The target is an IS200-like transposase protein from Lipirellulaceae's namesake family, Lacipirellulaceae. Its site combined a helix rich in arginine and tyrosine with neighboring strands and loops, and the binder was a 76-residue, three-helix miniprotein.

Target sequence: MTPPRQHLEPTRTTWHITFGTYGTRLHGAAAPTVDRNHNQLGSPLLDPCDWRWEADRKRMNFEPRYLTSEQRVLIEASLPDICERGGWSYRTAAAQQDHVHLLVDVETAVHGEKVRRLVKRWLTQSLNPRWPLPKGAVWWAEQGSNIAVKEEAYLNRAYRYVLRQRATAAPDEA

Starting binder: NDEEILDRLFDLFMDMMFYAMKSDDEYFYEQLFKFLSLFFKEFFSSDASEESRREFLSYFDMFYENVEEKLREREQ

Predicted structure:
């Protein structure tokens, strides 16, 4: 079974947007300097220790948030309408327990960071009536990723990847 | 076959990119990218087609640009 082949639209930008749930973000080592030699192996991969985990916990005001299966399904069902609300063309989306993927086409003037911020806001509006949060709590991490998709090979692999991540087992209906 | 292998490698890239995105630590981002770069270079060293290597190198470029942008935005 092969998903439909995806094609880039010449007059629009396709964004691959990813963001995590609140509290699932990790803070790493105290080494602040950016090393331009990204392709060398031979340094320790990470400088992990429990004290860094402990520092991250001290900065959290609320427990990490993981999405239930029902919440994942609602998110996936809401995203087409959210994209329509923004004037964007939905391709596909998936909600995992600790993050969300969205592939969407927008006008060239619209940057993916704006789309990510609005998606988070509008998903919160969809989730809150059924699952109200304690005062001051939030659903989403502050950061995320927005990759402008420039090649059809990436687009098609990302499309298949996102489809495999969906909570909804019957992909044609979502 | 090559397409199934490339899809599984892409899944690995996305999983690792997501883990990198979850970190605010520039050092973590760089160590993760170093590891992934060397792992995939070694994986593709002898049996991978030239076309497959070019495809994955282009993905590293896109991911690297995204990581660099994030690191610059973290001036605070």
């Amino acid at each position: 079974m092969t998903p439909p082949r995806q094609h880039l639209e010449p007059t629009r930008t396709t964004w691959h947007i990813t963001f995590g749930t609140y509290g699932t973000r990790l803070h790493g080592a105290a080494a602040p300097t950016v090393d331009r030699n990204h392709n060398q192996l031979g340094s320790p991969l990470l400088d992990p220790c429990d004290w860094r985990w402990e520092a991250d916990r001290k900065r959290m005001n609320f427990e990490p948030r993981y999405l239930t299966s029902e919440q994942r399904v609602l998110i996936e069902a809401s995203l087409p309408d959210i994209c329509e609300r923004g004037g964007w063309s939905y391709r596909t989306a998936a909600a995992q327990q600790d993050h969300v993927h969205l592939l969407v086409d927008v006008e060239t003037a619209v940057h993916g960071e704006k789309v990510r911020r609005l998606v988070k806001r509008w998903l919160t509006q969809s989730l809150n009536p059924r699952w109200p949060l304690p005062k001051g709590a939030v659903w989403w991490a502050e950061q995320g990723s927005n990759i402008a998709v420039k090649e059809e090979a990436y687009l098609n692999r990302a499309y298949r990847y996102v489809l495999r991540q969906r909570a909804t087992a019957a992909p044609d209906e979502a | 076959n090559d397409e199934e292998i490339l899809d599984r490698l892409f899944d690995l890239f996305m999983d690792m990119m997501f883990y990198a995105m979850k970190s605010d630590d520039e050092y973590f981002y760089e160590q993760l990218f170093k590891f992934l770069s060397l792992f995939f270079k070694e994986f593709f060293s002898s049996d991978a087609s030239e076309e497959s290597r070019r495809e994955f190198l282009s993905y590293f470029d896109m991911f690297y640009e995204n990581v660099e942008e994030k690191l610059r935005e973290r001036e605070q």

All structures and outcomes here were computed, and binding was never measured. Each mutant was made from the best design so far, called the working design, and compared with it.

The first mutant combined L6F and F35L. Binder L6, in helix 1, packed against target R157, while F35 in helix 2 had no steady target contact. Predicted binding was essentially unchanged, and the starting design was kept. The binder shifted, with F6 only grazing R157, so the larger ring apparently added little.

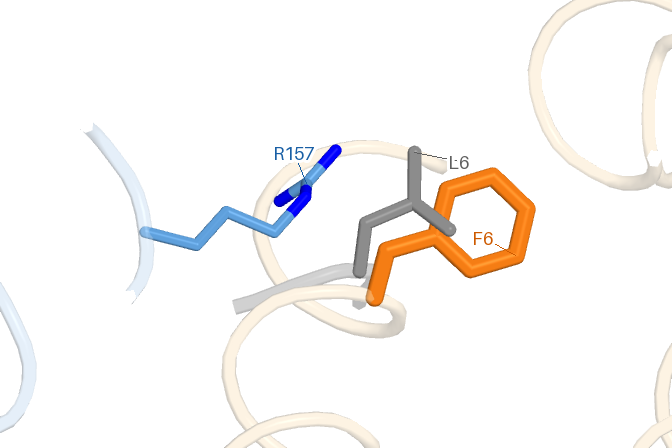
L6F beside target R157, with the old side chain gray, the new one orange and target residues blue. In every panel, a dashed line is a polar contact in that particular model; the text follows the consensus of the predictions, so the two can differ.

F18I and Y19M altered helix 1, where F18 rested on target D98 and H99 and Y19 made no lasting contact. The modelled interface improved, and this became the working design. I18 packed against target H99, H101 and Y161, while M19 brushed L26. Better nonpolar fit may have helped, though neither substitution was tested alone.

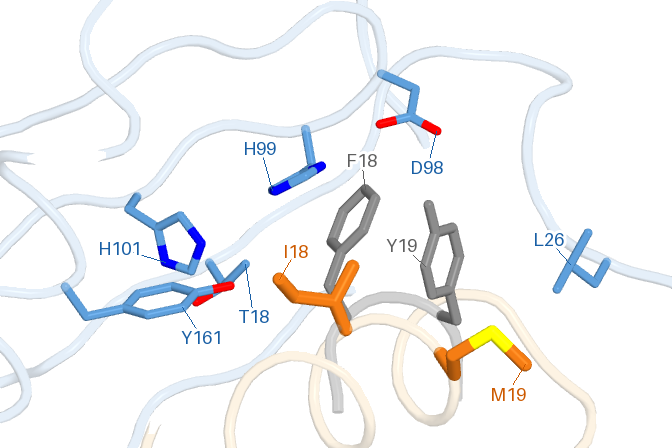
F18I and Y19M with target T18, L26, D98, H99, H101 and Y161.

I18Y replaced that isoleucine, alongside A48L in a loop and S52H in helix 3, both at positions without steady contacts. This mutant was predicted to bind better, and all three substitutions were carried forward. Y18 packed on target L26, D98 and H99 and hydrogen-bonded to D98, while binder K22 gained hydrogen bonds to T24 and D98. L48 stayed clear and H52 hardly reached R157, making the tyrosine a plausible but unproven source of the gain.

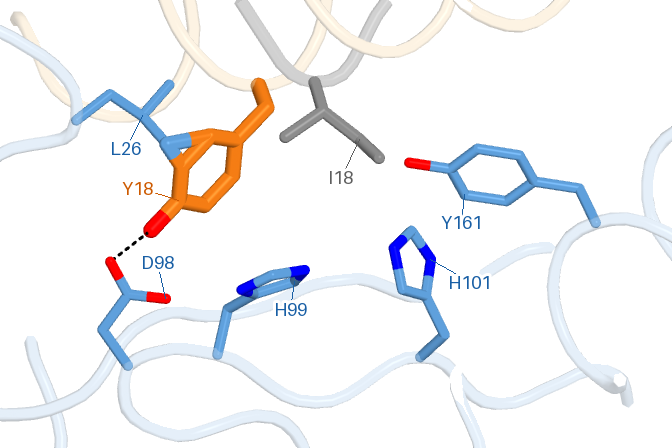
I18Y among target L26, D98, H99, H101 and Y161.

K22E, E65L and N66D came next. Binder K22 hydrogen-bonded to target T24 and D98, E65 formed a salt bridge with K150, and N66 hydrogen-bonded to S145 and packed on I147. Predicted binding was reduced, and the mutant was dropped. In a shifted pose, E22 lay against target R25, A141 and Q143, L65 lost contact, and D66 bonded to S145 and the N146 backbone. Reversing the charge near acidic D98 was one likely cost.

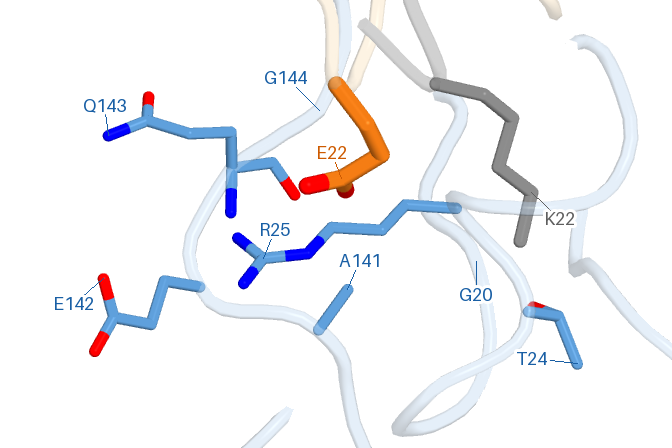
K22E with target T24, R25, A141 and Q143.

Y27L changed a helix 2 residue that had no steady contact in the working design. The modelled interface deteriorated. L27 made no contact either, but the binder moved, losing hydrogen bonds from K22 to the target D98 backbone and from N66 to S145. The effect may have been indirect.

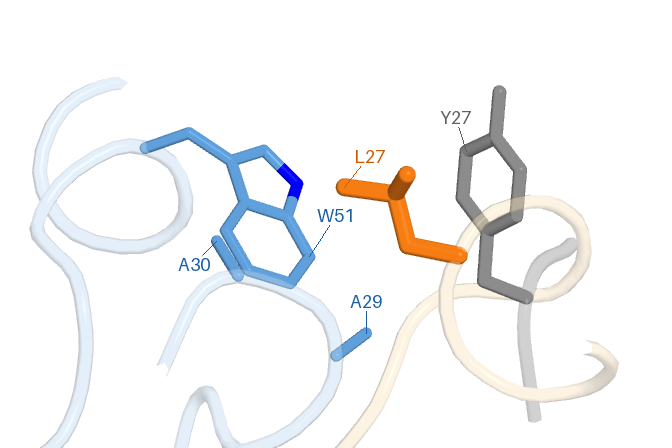
Y27L near target A29, A30 and W51, with the old binder overlaid on the new pose.

H52Y and E65Q replaced the histidine grazing target R157 and the glutamate paired with K150. Together they were predicted to destabilize the complex. Neither new residue held a contact, and binder K22 lost hydrogen bonds as the pose moved. A neutral amide cannot form the salt bridge to K150, which may account for part of the loss.

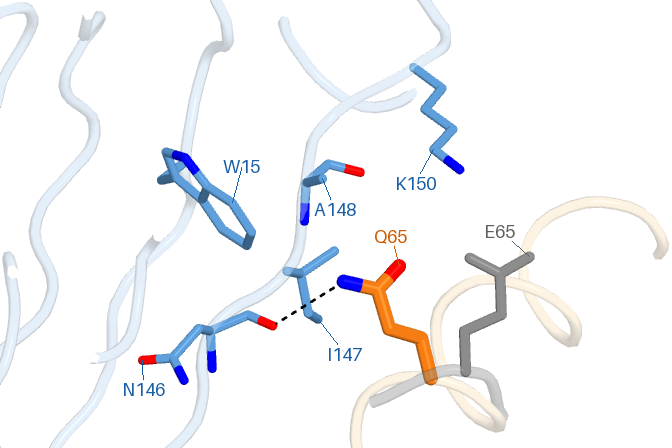
E65Q near target N146, I147, A148 and K150.

D7W and Y59Q both faced the target helix, where binder D7 lightly touched R157 and R160 and Y59 packed on Y154 and R157. The mutant was predicted to bind much worse. No reliable pose emerged. Either a bulky ring replacing an acid near the arginines or the loss of aromatic packing could have been responsible.

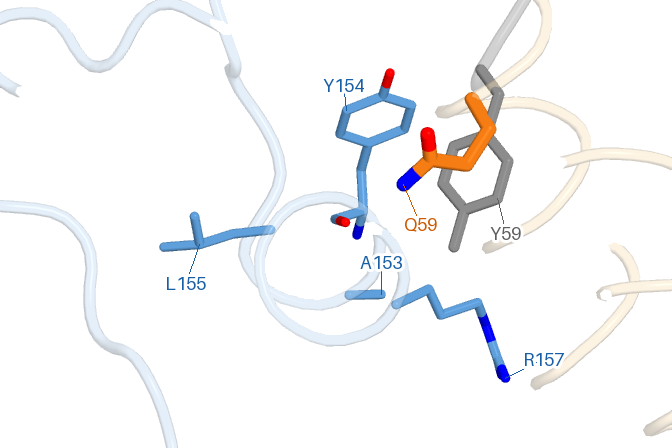
Y59Q near target A153, Y154 and R157, with the mutant overlaid on the earlier pose.

M21H replaced a helix 1 methionine nestled against target T18, F19 and G144. Predicted binding fell sharply. H21 only skimmed Q143, G144 and S145, and neighboring binder K22 lost contacts as the pose shifted. This surface probably suits a flexible, nonpolar chain better than a rigid, polar ring.

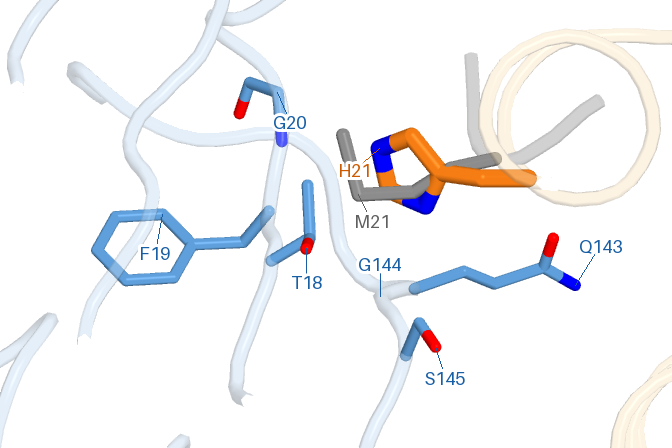
M21H with target T18, F19, Q143, G144 and S145.

F10Y added a hydroxyl to the helix 1 ring packed among target Y154, R157, A158 and Y161. The modelled interface deteriorated greatly. Y10 kept the same partners, although binder M14 lost its packing on Y154. The contacts hardly explain so large an effect, but burying a hydroxyl may have been costly.

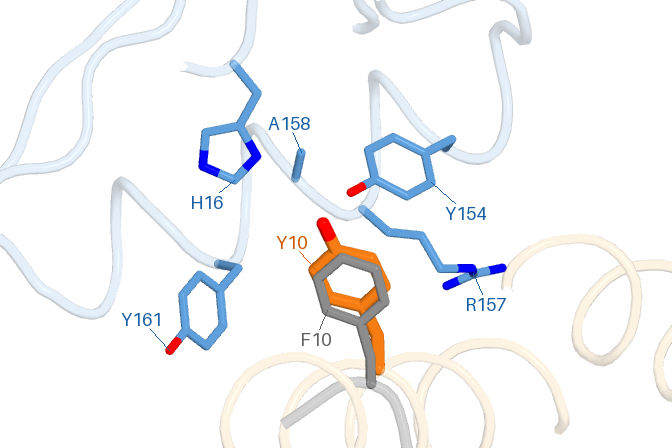
F10Y among target H16, Y154, R157, A158 and Y161.

F10D put an acid in place of that same ring. It was predicted to destabilize the complex severely, and the binder could not be placed with confidence. Despite nearby target R157, this position seemed to require nonpolar packing.

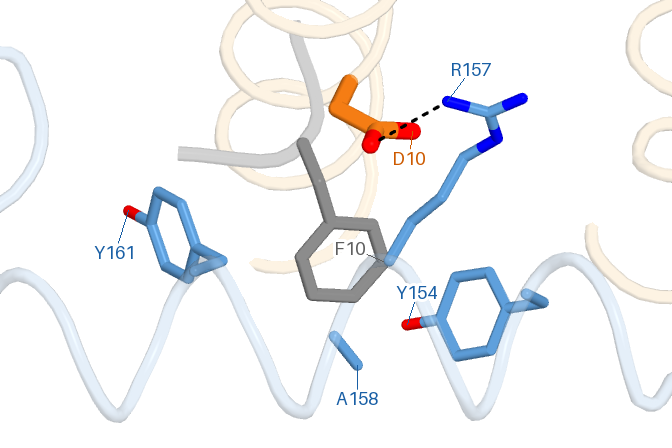
F10D with target Y154, R157, A158 and Y161.

N66K lengthened the helix 3 residue that hydrogen-bonded to target S145 and packed on I147. Predicted binding improved greatly, giving a new working design. K66 hydrogen-bonded to the N146 backbone, and in the shifted pose binder D7 gained a salt bridge with target R164, while binder E73 left the like-charged target E113. D66 had also reached the N146 backbone, so the benefit may have come from lysine's reach and charge allowing the whole binder to settle differently.

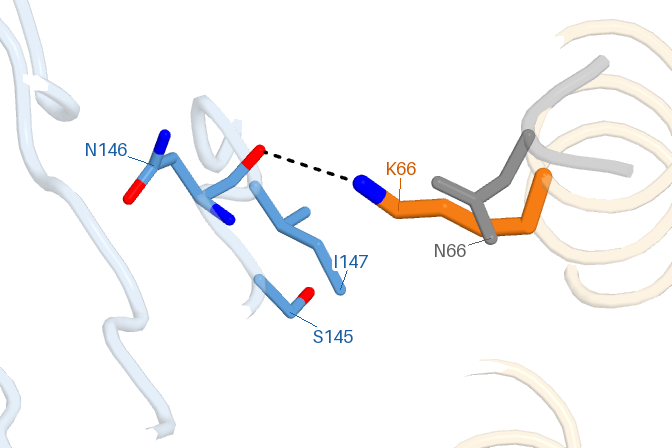
N66K with target S145, N146 and I147, with the old binder overlaid on the new pose.

M21F was combined with S23G and K34E. Binder M21 now packed on target T18, F19, G144 and S145, loop residue S23 brushed R25 and L26, and K34 in helix 2 grazed L45. The mutant was predicted to bind worse. F21 retained only S145, G23 and E34 made no steady contact, and binder Y18 lost its bond to D98. The ring may have fitted poorly, though glycine could also have loosened the loop.

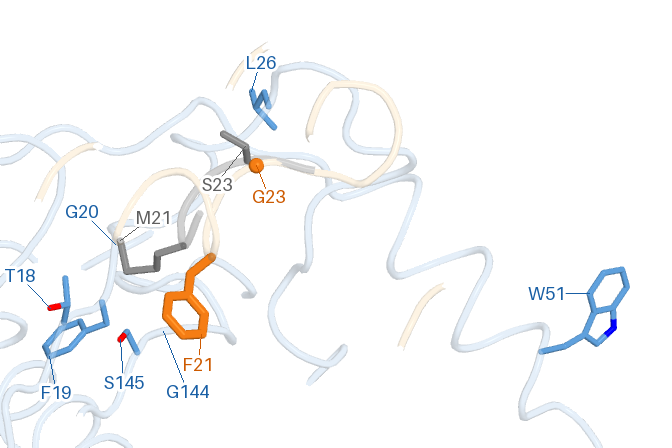
M21F and S23G with target T18, F19, L26, G144 and S145.

M21F was then paired with K22Q, replacing both the methionine and the lysine that bonded to target T24, L26 and D98. Predicted binding was greatly reduced. F21 again packed only on S145, and Q22 scarcely touched G20 and R25. Glutamine cannot form the salt bridge with D98, so two adjacent anchors were probably weakened at once.

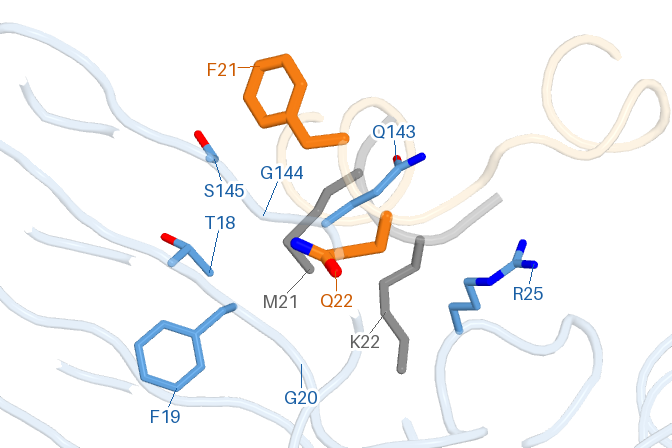
K22Q and M21F with target T18, F19, G20, R25, G144 and S145.

Another mutant joined M17N, M21F and F28I. Binder M17 packed on target I147, M21 lay against T18 and its neighbors, and F28 in helix 2 had no steady contact. The modelled interface deteriorated markedly. F21 kept most of methionine's partners this time, but N17 barely reached I147 and I28 made no contact. A short polar residue probably covered I147 poorly, although its share of the loss was unclear.

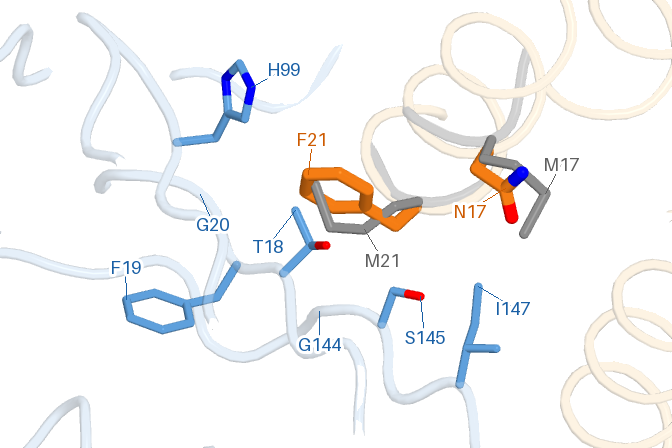
M21F and M17N with target T18, F19, G144, S145 and I147.

Y59F removed the hydroxyl from a helix 3 tyrosine that packed on target Y154 and hydrogen-bonded to its backbone. Binding was predicted to be worse. F59 packed on A153, Y154 and R157, but the extra packing apparently did not make up for the missing hydrogen bond.

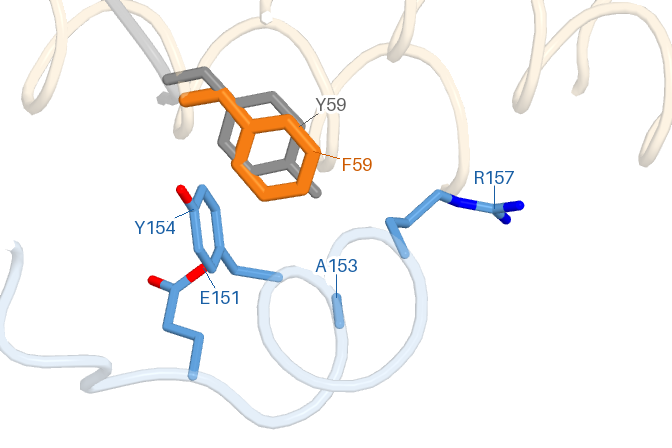
Y59F beside target E151, A153, Y154 and R157.

M21F and F28I were also tried as a pair, leaving M17 intact while replacing the well-packed methionine and the noncontacting phenylalanine. They were predicted to destabilize the complex strongly. F21 lost target F19, I28 just brushed L26, and binder K22 lost several contacts in the shifted pose. M17N was therefore not needed for a large loss. Poor fit at 21 or altered packing within the binder at 28 could explain it.

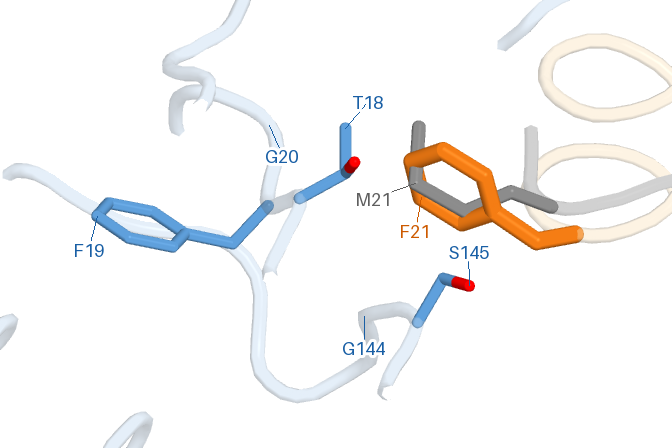
M21F with target T18, F19, G20, G144 and S145.

M17N, K22Q and F28I kept M21 but replaced the methionine on target I147, the lysine paired with D98 and the same helix 2 ring. Predicted binding dropped steeply. N17 only grazed S145 and I147, Q22 moved to R25, and I28 barely met H27. Binder M21 slipped off T18 and F19 and Y18 lost its bond to D98, suggesting that these contacts depended on one another.

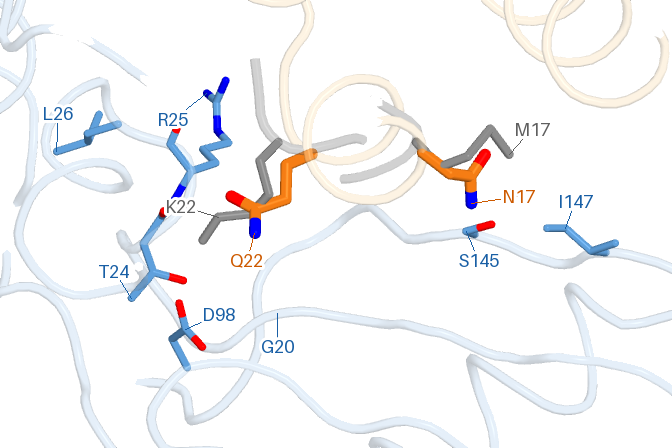
K22Q and M17N with target T24, R25, L26, D98, S145 and I147.

D11Q neutralized a helix 1 aspartate that packed on target Y161 and formed a salt bridge with R164. The mutant was predicted to bind far worse. It had no dependable pose, which suggests that the short acidic side chain helped fix the binder against R164.

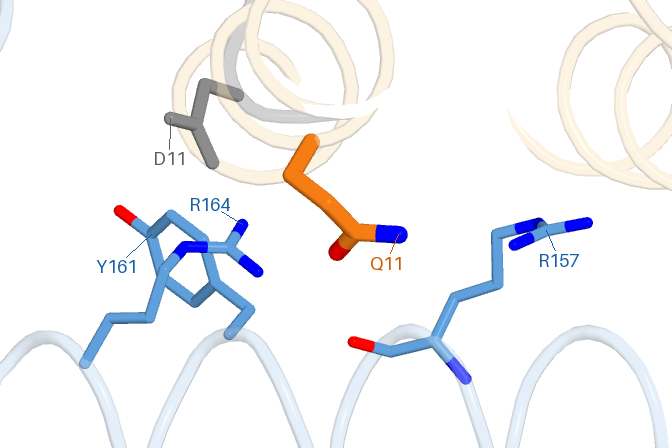
D11Q near target R157, Y161 and R164, with the mutant overlaid on the earlier pose.

The best design overall was the N66K mutant, carrying F18Y, Y19M, A48L, S52H and N66K relative to the start. It had a confidently modelled interface and was predicted to bind far better than the starting binder.

Final binder: NDEEILDRLFDLFMDMMYMAMKSDDEYFYEQLFKFLSLFFKEFFSSDLSEEHRREFLSYFDMFYEKVEEKLREREQ

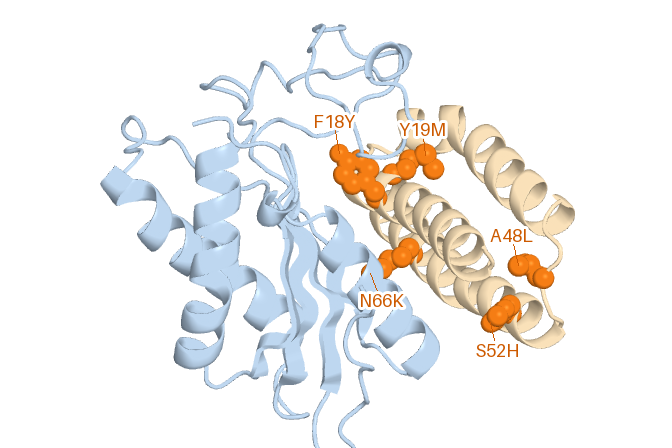
The final complex, with the target pale blue, the binder pale orange and side chains differing from the start as orange spheres.

The predictions favored a binder whose first helix carried most of the interface. Against the target helix, they favored phenylalanine at binder position 10, aspartate at 11 to pair with R164, and tyrosine at 59 to bond to the Y154 backbone, with binder E3, D7 and E55 meeting the surrounding arginines. Across the strands and loops, they favored flexible methionine at 21 and a lysine at 66 that reached the N146 backbone. Methionine at 17 against I147, tyrosine at 18 and lysine at 22 bonding to D98 were supported only by combined substitutions.

The changes to avoid, by these predictions, were polar groups at binder position 10, loss of the charge at 11 or the hydroxyl at 59, and probably rigid rings at 21 or removal of the lysine at 22. Leucine at 27 was also disfavored, a reminder that a residue with little steady contact could still matter to the modelled complex.